Nanobody variants against the FMN reductase RutF

The target was FMN reductase (NADH) RutF from Alphaproteobacteria: MNMSHTSFTAAGPDEFRMGMRRLAAAVNVISTESDGELYGMLATAVCSVSAEPPTLLVCVNKSASACGPIAESKRFCVNVLSEKQQDLANQFLNVESTRRLDLCNWTRLATGAPAIEGSLVSFDCEVDQVIMSGTHAIFIGRVVVASLPEAASPLLYFDGAYSGMSAVA

The starting nanobody, numbered sequentially along its chain, was: EVKLVESGGGLVQPGGSLRLSCAASGFTSTIWYMGWYRQTPGKQRDLVADISIGGRTNYGDSVKGRFTISRDNTKNTVYLQMNSLKPEDTAVYYCAADVYDGGRIMYWGQGTQVTVSS

Co-folded model of the target and the binder:
């Protein structure tokens, strides 16, 4: 008997995790300042929304230490890391959340959020909207300033590891 | 504040055993997955083993049957029992924790050297 059938099961955390390993993404630091304290977190959940007006989003776990400060200050910077910043990314975990910006040089852009020097690009954002979805907040950010130094290669995340760019044969 | 601290690495003869430990502290988010990756110079970090908060395990093909991962959720600690070690198991072993904070990204420990040689 020849039968073709497909069974589907609800995606659980394991299946989702394994699938998301295959979605290559740029590595970012989301940075902000609230009440005189600097916060930084690693993130890959960053997406372009619109060019007119310039808008992006970031997805942040509500329990992450930077989530409250972003919401309270209404500002954040998306620092797209270069491949030369792999050591910064690797060490971010080993420092308290309010001390992570001590690992790097940074400067303030228009919103006052810290922008990390050496980044491929820094998007300085004002929070436009906050959408709650499950365990995460989606921050819609209006980009007020972008800092674009000379071109460099990005730091990438793929299949559980950091990677750089390589030529496709 | 947030830390992953590895221990148990070292020098061992072929056929020997080691037990790696990694304690996670300071996390405010649930750690859904903990695991071990290894890296030799010039190569990507490869999965050795991981374990979900519910106890589901995944192993790299080259270590199946020789390594066993386990997790104590009350201590946020993951263990890797490494038996029948071979010279090709020589690498830096990194503890990893996946809390899914700002999308998919792992938090990494400092790494511990495992060297298998006579």
């Amino acid at each position: 008997m020849n039968m073709s059938h497909t069974s589907f099961t609800a995606a659980g955390p394991d299946e989702f995790r394994m699938g998301m390993r295959r979605l290559a993404a740029a590595v970012n630091v989301i940075s902000t300042e609230s009440d005189g304290e600097l916060y930084g977190m690693l993130a890959t959940a960053v997406c372009s929304v619109s060019a007119e007006p310039p808008t992006l989003l970031v997805c942040v776990n509500k329990s992450a230490s930077a989530c409250g400060p972003i919401a309270e200050s209404k500002r954040f910077c998306v620092n797209v890391l270069s491949e030369k910043q792999q050591d910064l990314a690797n060490q971010f975990l080993n420092v308290e959340s309010t001390r992570r910006l001590d690992l790097c040089n940074w400067t303030r852009l228009a919103t006052g959020a810290p922008a990390i020097e050496g980044s491929l690009v820094s998007f300085d954002c004002e929070v436009d909207q906050v959408i709650m979805s499950g365990t995460h907040a989606i921050f819609i950010g209006r980009v007020v300033v972008a800092s674009l130094p000379e071109a460099a290669s990005p730091l990438l995340y793929f299949d559980g590891a950091y990677s750089g760019m390589s030529a496709v044969a | 504040e947030v830390k992953l601290v590895e221990s148990g690495g070292g020098l061992v003869q072929p056929g020997g055993s080691l037990r790696l430990s990694c304690a996670a502290s300071g996390f405010t988010s649930t750690i859904w997955y903990m695991g071990w990756y290894r890296q030799t110079p010039g190569k990507q970090r490869d999965l050795v083993a991981d374990i979900s908060i519910g106890g589901r395990t995944n192993y790299g093909d080259s270590v199946k049957g020789r390594f066993t991962i386990s997790r104590d959720n009350t201590k946020n600690t993951v263990y890797l029992q490494m038996n029948s070690l071979k010279p090709e198991d020589t690498a830096v072993y990194y503890c990893a924790a996946d809390v899914y904070d700002g999308g998919r990204i792992m938090y990494w420990g400092q790494g511990t050297q495992v060297t298998v040689s006579s």

All structures and binding changes described here were predicted by a computational model, and none was measured.

Step 1. Asp98Leu/Tyr107Asp removed an acid from one end of the binder's CDR3 and put one in place of an aromatic ring at the other. The starting design could not be placed reliably on the target, so neither original residue had known partners. Under these mutations, predicted binding was worse, and the starting design remained the template. The variant's placement was also uncertain, leaving no contacts to explain the result.

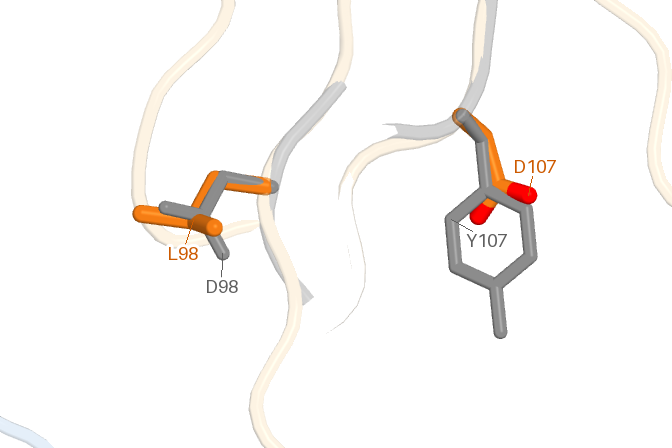
Asp98Leu/Tyr107Asp is shown with the old binder laid onto the new pose, old side chains in gray and new ones in orange; target residues, blue in the close-ups, are too distant to appear here. Throughout, dashed lines are the polar contacts of just the one model drawn; the text follows the consensus of the predictions, so the two can differ.

Step 2. Arg56Ser/Arg104Leu replaced two binder arginines, in CDR2 and CDR3, whose contacts were likewise unknown. According to the prediction, this variant bound better than the template, and both mutations were carried forward. The complex now had a credible arrangement. Ser56 hydrogen-bonded to target Asp14, while Leu104 lay against target Met20 and Arg21 and made a backbone hydrogen bond to target Thr44. An arginine at 104 would probably have been repelled by the target's Arg21, whereas leucine could rest along its aliphatic stem. The share owed to each mutation was not resolved.

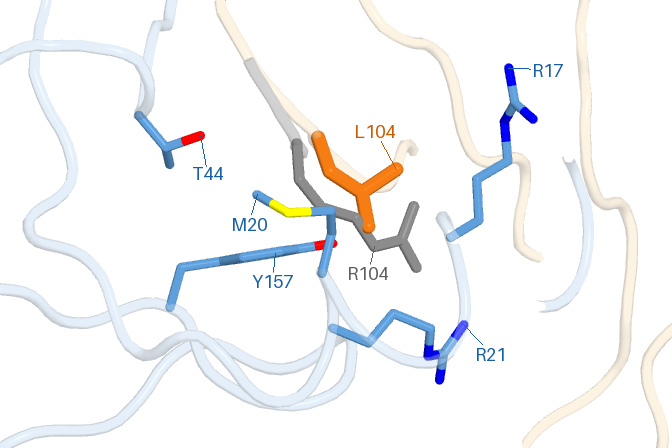
Arg104Leu is shown with target Arg17, Met20, Arg21, Thr44 and Tyr157.

Step 3. Asp98Asn/Ile105Gly changed two CDR3 residues. Asp98 had formed a salt bridge with target Arg21, and Ile105 had nestled against target Leu42, Ala43, Thr44 and Leu93. The pair appeared to impair predicted binding severely, and the template was kept. No dependable binding geometry emerged. Neutralizing the acid and deleting a hydrophobic side chain could each have removed an anchor, and glycine may also have loosened the loop.

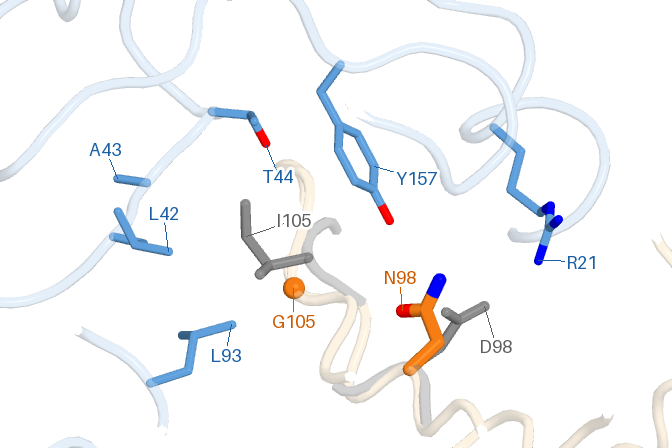
Asp98Asn/Ile105Gly is laid onto the template's pose beside target Arg21, Leu42, Ala43, Thr44 and Leu93.

Step 4. Trp32Gln/Tyr33Lys exchanged two CDR1 aromatics for flexible polar residues. Trp32 had leaned on target Arg17, and Tyr33 had touched target Asp14 and Arg17, with a hydrogen bond to the former. In this binder, the mutations reduced modelled binding and were dropped. The variant could not be positioned with confidence. The rings may have been missed as cover for this target helix, and Lys33 would have brought a positive charge toward its arginines.

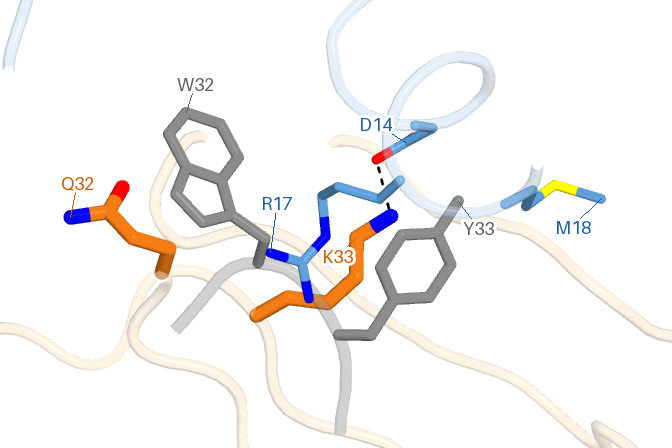
Trp32Gln/Tyr33Lys is shown with target Asp14, Arg17 and Met18.

Step 5. Asp101Pro/Gly102Lys altered the middle of CDR3, which had held the target through its main chain. The backbone of Asp101 had hydrogen-bonded to target His136 and the backbone of target Asn61, and that of Gly102 to the backbones of target Thr44 and Ala45. With these mutations, computed binding was far worse, so the template stood. There was no trustworthy structure to inspect, but either change could have disturbed those bonds: proline lacks an amide hydrogen and restricts the chain, while lysine needs more room than glycine and adopts fewer backbone conformations.

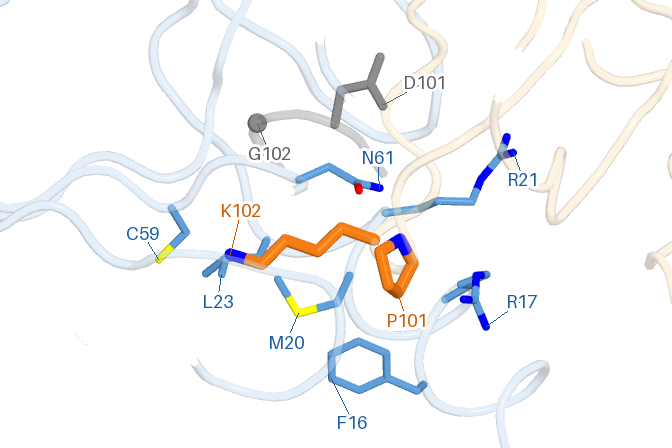
Asp101Pro/Gly102Lys is laid onto the template's pose near target Phe16, Arg17, Met20, Arg21, Cys59 and Asn61.

Step 6. Asp101Arg/Tyr107Ser reversed the charge of the residue bonded to target Asn61 and His136, and removed a ring that had rested on target Leu93. The variant was predicted to bind far more weakly than the template and was set aside. Its position on the target was unresolved. Arginine can make the same backbone bonds as aspartate, so any harm at 101 presumably came from size or charge, while serine at 107 offered little surface to a leucine.

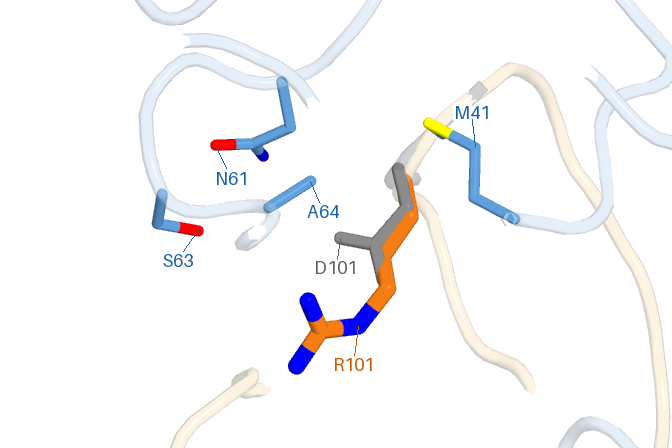
Asp101Arg is shown with target Met41, Asn61, Ser63 and Ala64.

Step 7. Asp98Pro/Met106Ile replaced the acid paired with target Arg21 and a methionine that had touched target Tyr157 and Gly160, its backbone hydrogen-bonding to that tyrosine. In the model, the mutations appeared to weaken binding greatly, and neither was retained. No reliable contacts could be read. Proline and β-branched isoleucine both narrow the shapes a backbone can take, so a distorted CDR3 was a plausible cause, alongside the missing charge.

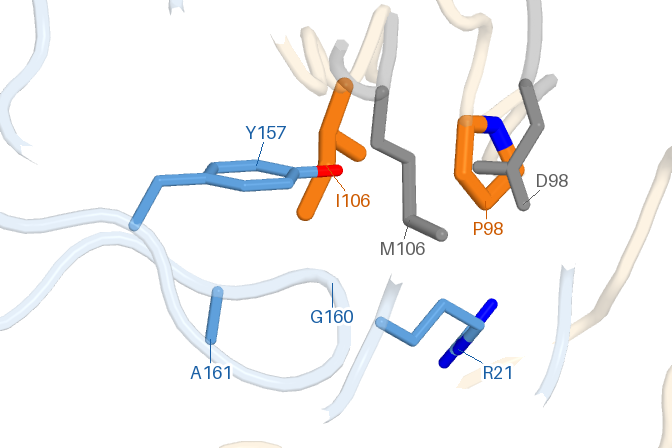
Asp98Pro/Met106Ile is laid onto the template's pose beside target Arg21, Tyr157, Gly160 and Ala161.

Step 8. Ser52Thr/Leu104Pro added a methyl group in CDR2 and a backbone ring in CDR3. Ser52 had only grazed target Asp14, and Leu104 had contacted target Met20, Arg21 and Thr44. In this binder, the pair boosted predicted binding by a large margin, and the variant became the template. Thr52 pressed against target Asp14 and hydrogen-bonded to it. Pro104 kept the leucine's contacts, including the backbone bond, and added target Tyr157. Elsewhere, binder Trp32 reached target Met18 and Arg21, and the backbone of binder Gly54 bonded to target Asp14. Some contacts disappeared, including the salt bridge from binder Asp98 to target Arg21, which suggested that this bridge was dispensable. Proline may have held the loop in a suitable shape while threonine tightened the CDR2 contact, but neither was tested alone.

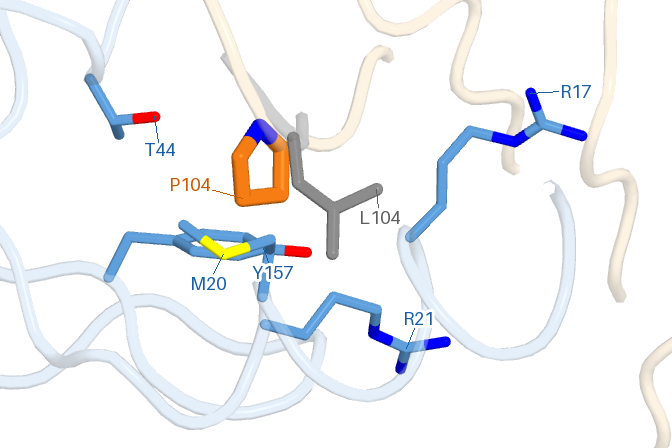
Leu104Pro is shown with target Arg17, Met20, Arg21, Thr44 and Tyr157.

Step 9. Ser29Gly/Tyr107Phe removed a hydroxyl from each of two loops. Ser29 in CDR1 had hydrogen-bonded to target Ser63, and Tyr107 in CDR3 had lain against target Leu93. Under these mutations, expected binding was much worse, and the template was unchanged. Phe107 still met target Leu93, but Gly29 made no lasting contact. Three other binder residues each lost an interaction: Tyr100 with target Met20, Asp101 a hydrogen bond with target Asn61, and Pro104 with target Tyr157. The missing serine bond, a more flexible CDR1 or the absent tyrosine hydroxyl may have unsettled the seating of CDR3.

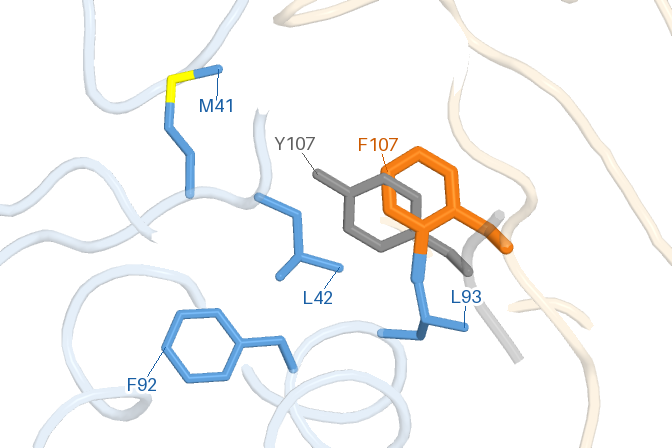
Tyr107Phe is shown with target Met41, Leu42, Phe92 and Leu93.

Step 10. Tyr100Leu/Met106Tyr took one ring out of CDR3 and introduced another. Tyr100 had sat among target Phe16, Arg17, Met20 and His136, and Met106 had touched target Gly160. According to the prediction, the variant bound far worse than the template, and it was not kept. Leu100 preserved a backbone hydrogen bond to target His136, but its packing shrank to target Arg17 alone. Tyr106 stayed against target Gly160 and gained a backbone bond to target Tyr162, while contacts elsewhere were both gained and lost. Leucine probably underfilled the space that suited the ring at 100, although a cost from Tyr106 could not be excluded.

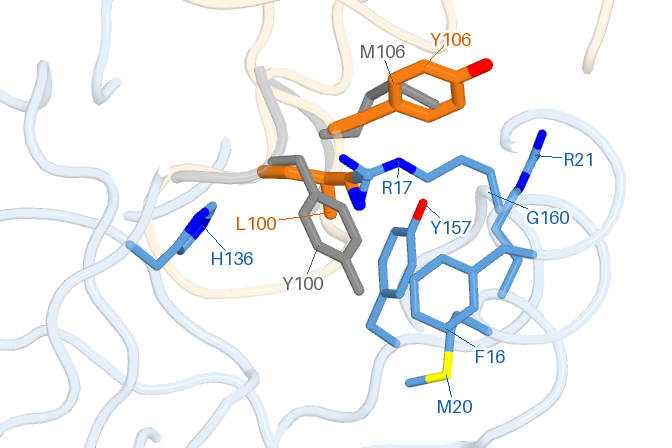
Tyr100Leu/Met106Tyr is shown with target Phe16, Arg17, Met20, His136, Tyr157 and Gly160.

Step 11. Trp32Asp/Asp101Trp swapped residue types between CDR1 and CDR3. Trp32 had covered target Arg17, Met18 and Arg21. Asp101 had fitted against target Asn61 and Ala64, hydrogen-bonding to the asparagine through both side chain and backbone, and to target His136 through its backbone. The swap appeared to impair computed binding heavily and was discarded. The model found no convincing placement for it. Tryptophan was probably too bulky for the closely bonded site at 101, and aspartate at 32 gave up a broad contact surface.

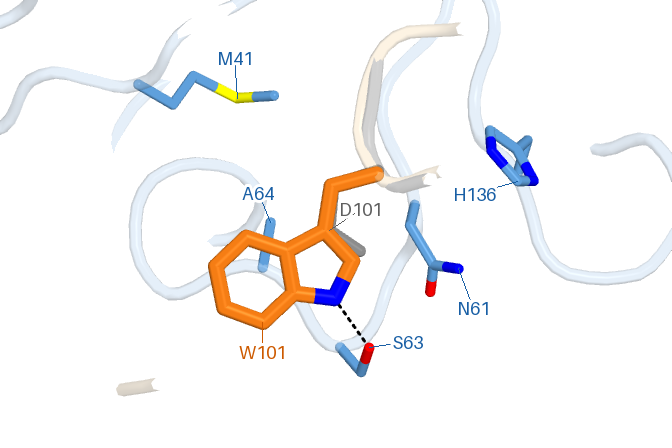
Asp101Trp is shown with target Met41, Asn61, Ser63, Ala64 and His136.

Step 12. Tyr33Asp, a single CDR1 mutation, replaced a ring that in this template lay against target Met18 and Arg21. In this binder, it raised predicted binding, and the variant became the template. Asp33 formed salt bridges with both Arg17 and Arg21 of the target. Binder Trp32 traded target Met18 and Arg21 for Pro13, and the binder's framework residues Tyr37 and Arg45 picked up target Gly160 and Asn90, respectively. Charge pairing was the likely reason: the two target arginines sat one helical turn apart, where one carboxylate could reach both. That reading also fitted the poorer result of the Lys33 variant in step 4.

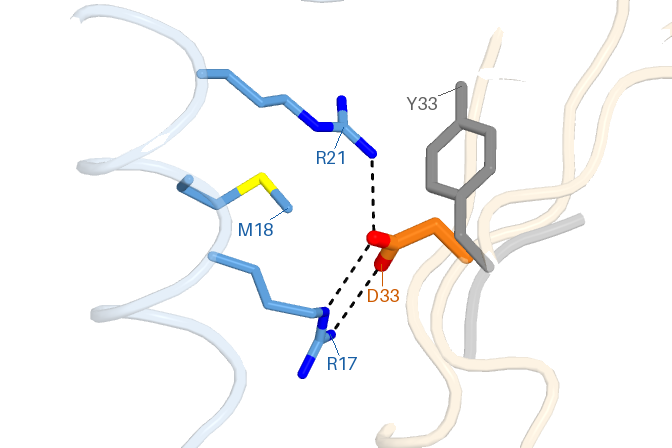
Tyr33Asp is shown with target Arg17, Met18 and Arg21.

Step 13. Ile105Gly, this time alone, removed a CDR3 side chain that now sat among target Val27, Leu42, Tyr157 and Tyr162. Under this mutation, modelled binding was far worse, and the template kept its isoleucine. Gly105 only brushed target Leu93 and Tyr157, and the binder shifted position. Its N-terminal residues lost contacts with target Leu93 and Glu96, and its Asp33 came close to the like charge of target Asp14. The isoleucine seemed to be a hydrophobic anchor that also set the binder's orientation, and its removal may have been enough to explain step 3.

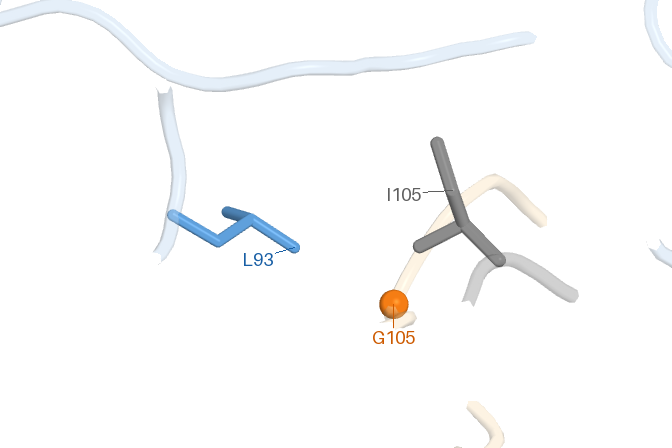
Ile105Gly is shown near target Leu93, with the old binder laid onto the new pose.

Step 14. Ser29Thr/Tyr100Thr put threonine into both CDR1 and CDR3. Ser29 had bonded to target Ser63, and Tyr100 had rested on target Phe16 and Arg17, with a backbone bond to target His136. The prediction had this variant binding much less well than the template, which was retained. Its docking was too uncertain to interpret. Threonine preserved a hydroxyl at 29 but could not match the ring's reach at 100, so the latter change was the likelier cause, in line with step 10.

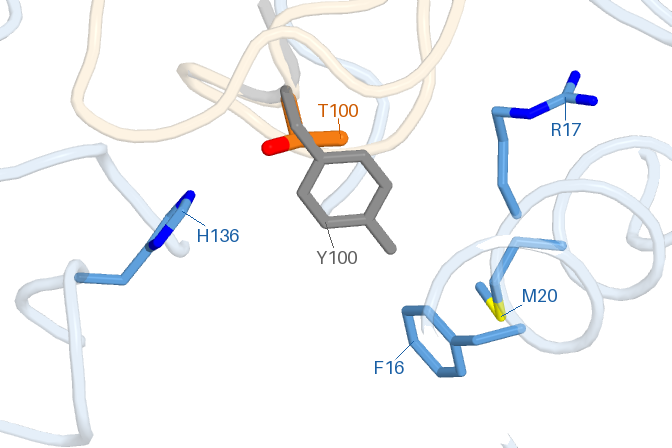
Tyr100Thr is shown with target Phe16, Arg17, Met20 and His136.

Step 15. Gly103Ser added a small side chain to a CDR3 residue that had made only glancing contact with target Thr44 and Ala45. The mutation appeared to cut predicted binding sharply and was not carried forward. The variant had no well-defined position, and the glycine's sparse contacts did not explain so large an effect. The loop may have needed a backbone conformation, or a close approach to the target, that serine could not accommodate.

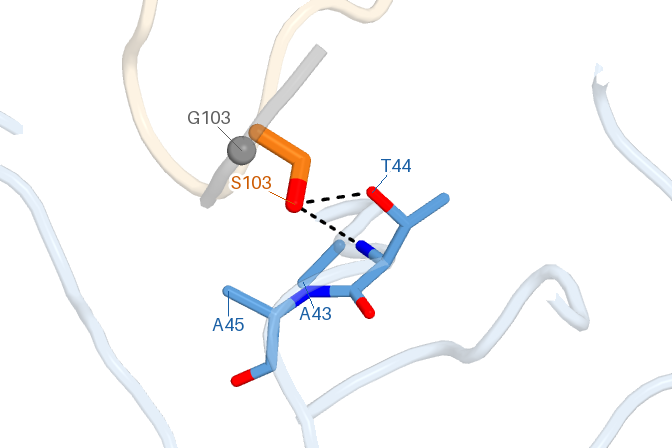
Gly103Ser is shown with target Ala43, Thr44 and Ala45.

The best design of the series was the template from step 12, which differed from the start by Tyr33Asp/Ser52Thr/Arg56Ser/Arg104Pro. It was predicted to bind far better than the starting nanobody, with moderate confidence in the modelled interface.

Its sequence was: EVKLVESGGGLVQPGGSLRLSCAASGFTSTIWDMGWYRQTPGKQRDLVADITIGGSTNYGDSVKGRFTISRDNTKNTVYLQMNSLKPEDTAVYYCAADVYDGGPIMYWGQGTQVTVSS

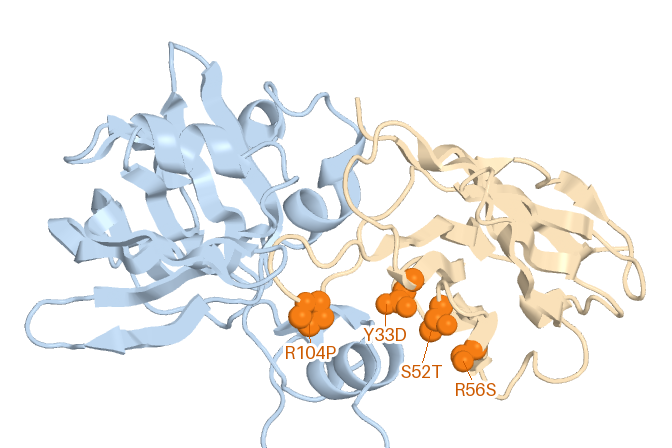
The whole complex is shown with the target in pale blue, the binder in pale orange and the side chains of Tyr33Asp/Ser52Thr/Arg56Ser/Arg104Pro as orange spheres.

Against this target, the predictions favored a CDR3 that combined hydrophobic anchoring with main-chain hydrogen bonds. The clearest evidence, from single mutations, supported a substantial nonpolar side chain at binder position 105, facing target Val27, Leu42, Tyr157 and Tyr162, and glycine at 103. Paired mutations pointed less directly to an aromatic ring at 100 against target Phe16 and Arg17, and to a nonpolar residue at 104, proline in the best design, against target Met20 and Arg21. They also supported keeping binder Asp101 and Gly102, which bonded to target Asn61, Thr44 and Ala45, along with Met106 beside target Tyr157 and Tyr107 beside target Leu42, Phe92 and Leu93.

Outside CDR3, the predictions favored matching the target's charges and polar groups. An acid at binder position 33 suited target Arg17 and Arg21, with binder Asp50 also pairing with the latter. In the best design, binder Trp32 covered target Pro13 and Arg17, and the hydroxyls of binder Thr52 and Ser29 met target Asp14 and Ser63, respectively. The changes to avoid, mostly judged from paired mutations, were positive charge at binder positions 33 or 104, smaller side chains at 32, 100 or 105, and added bulk anywhere from 101 to 103.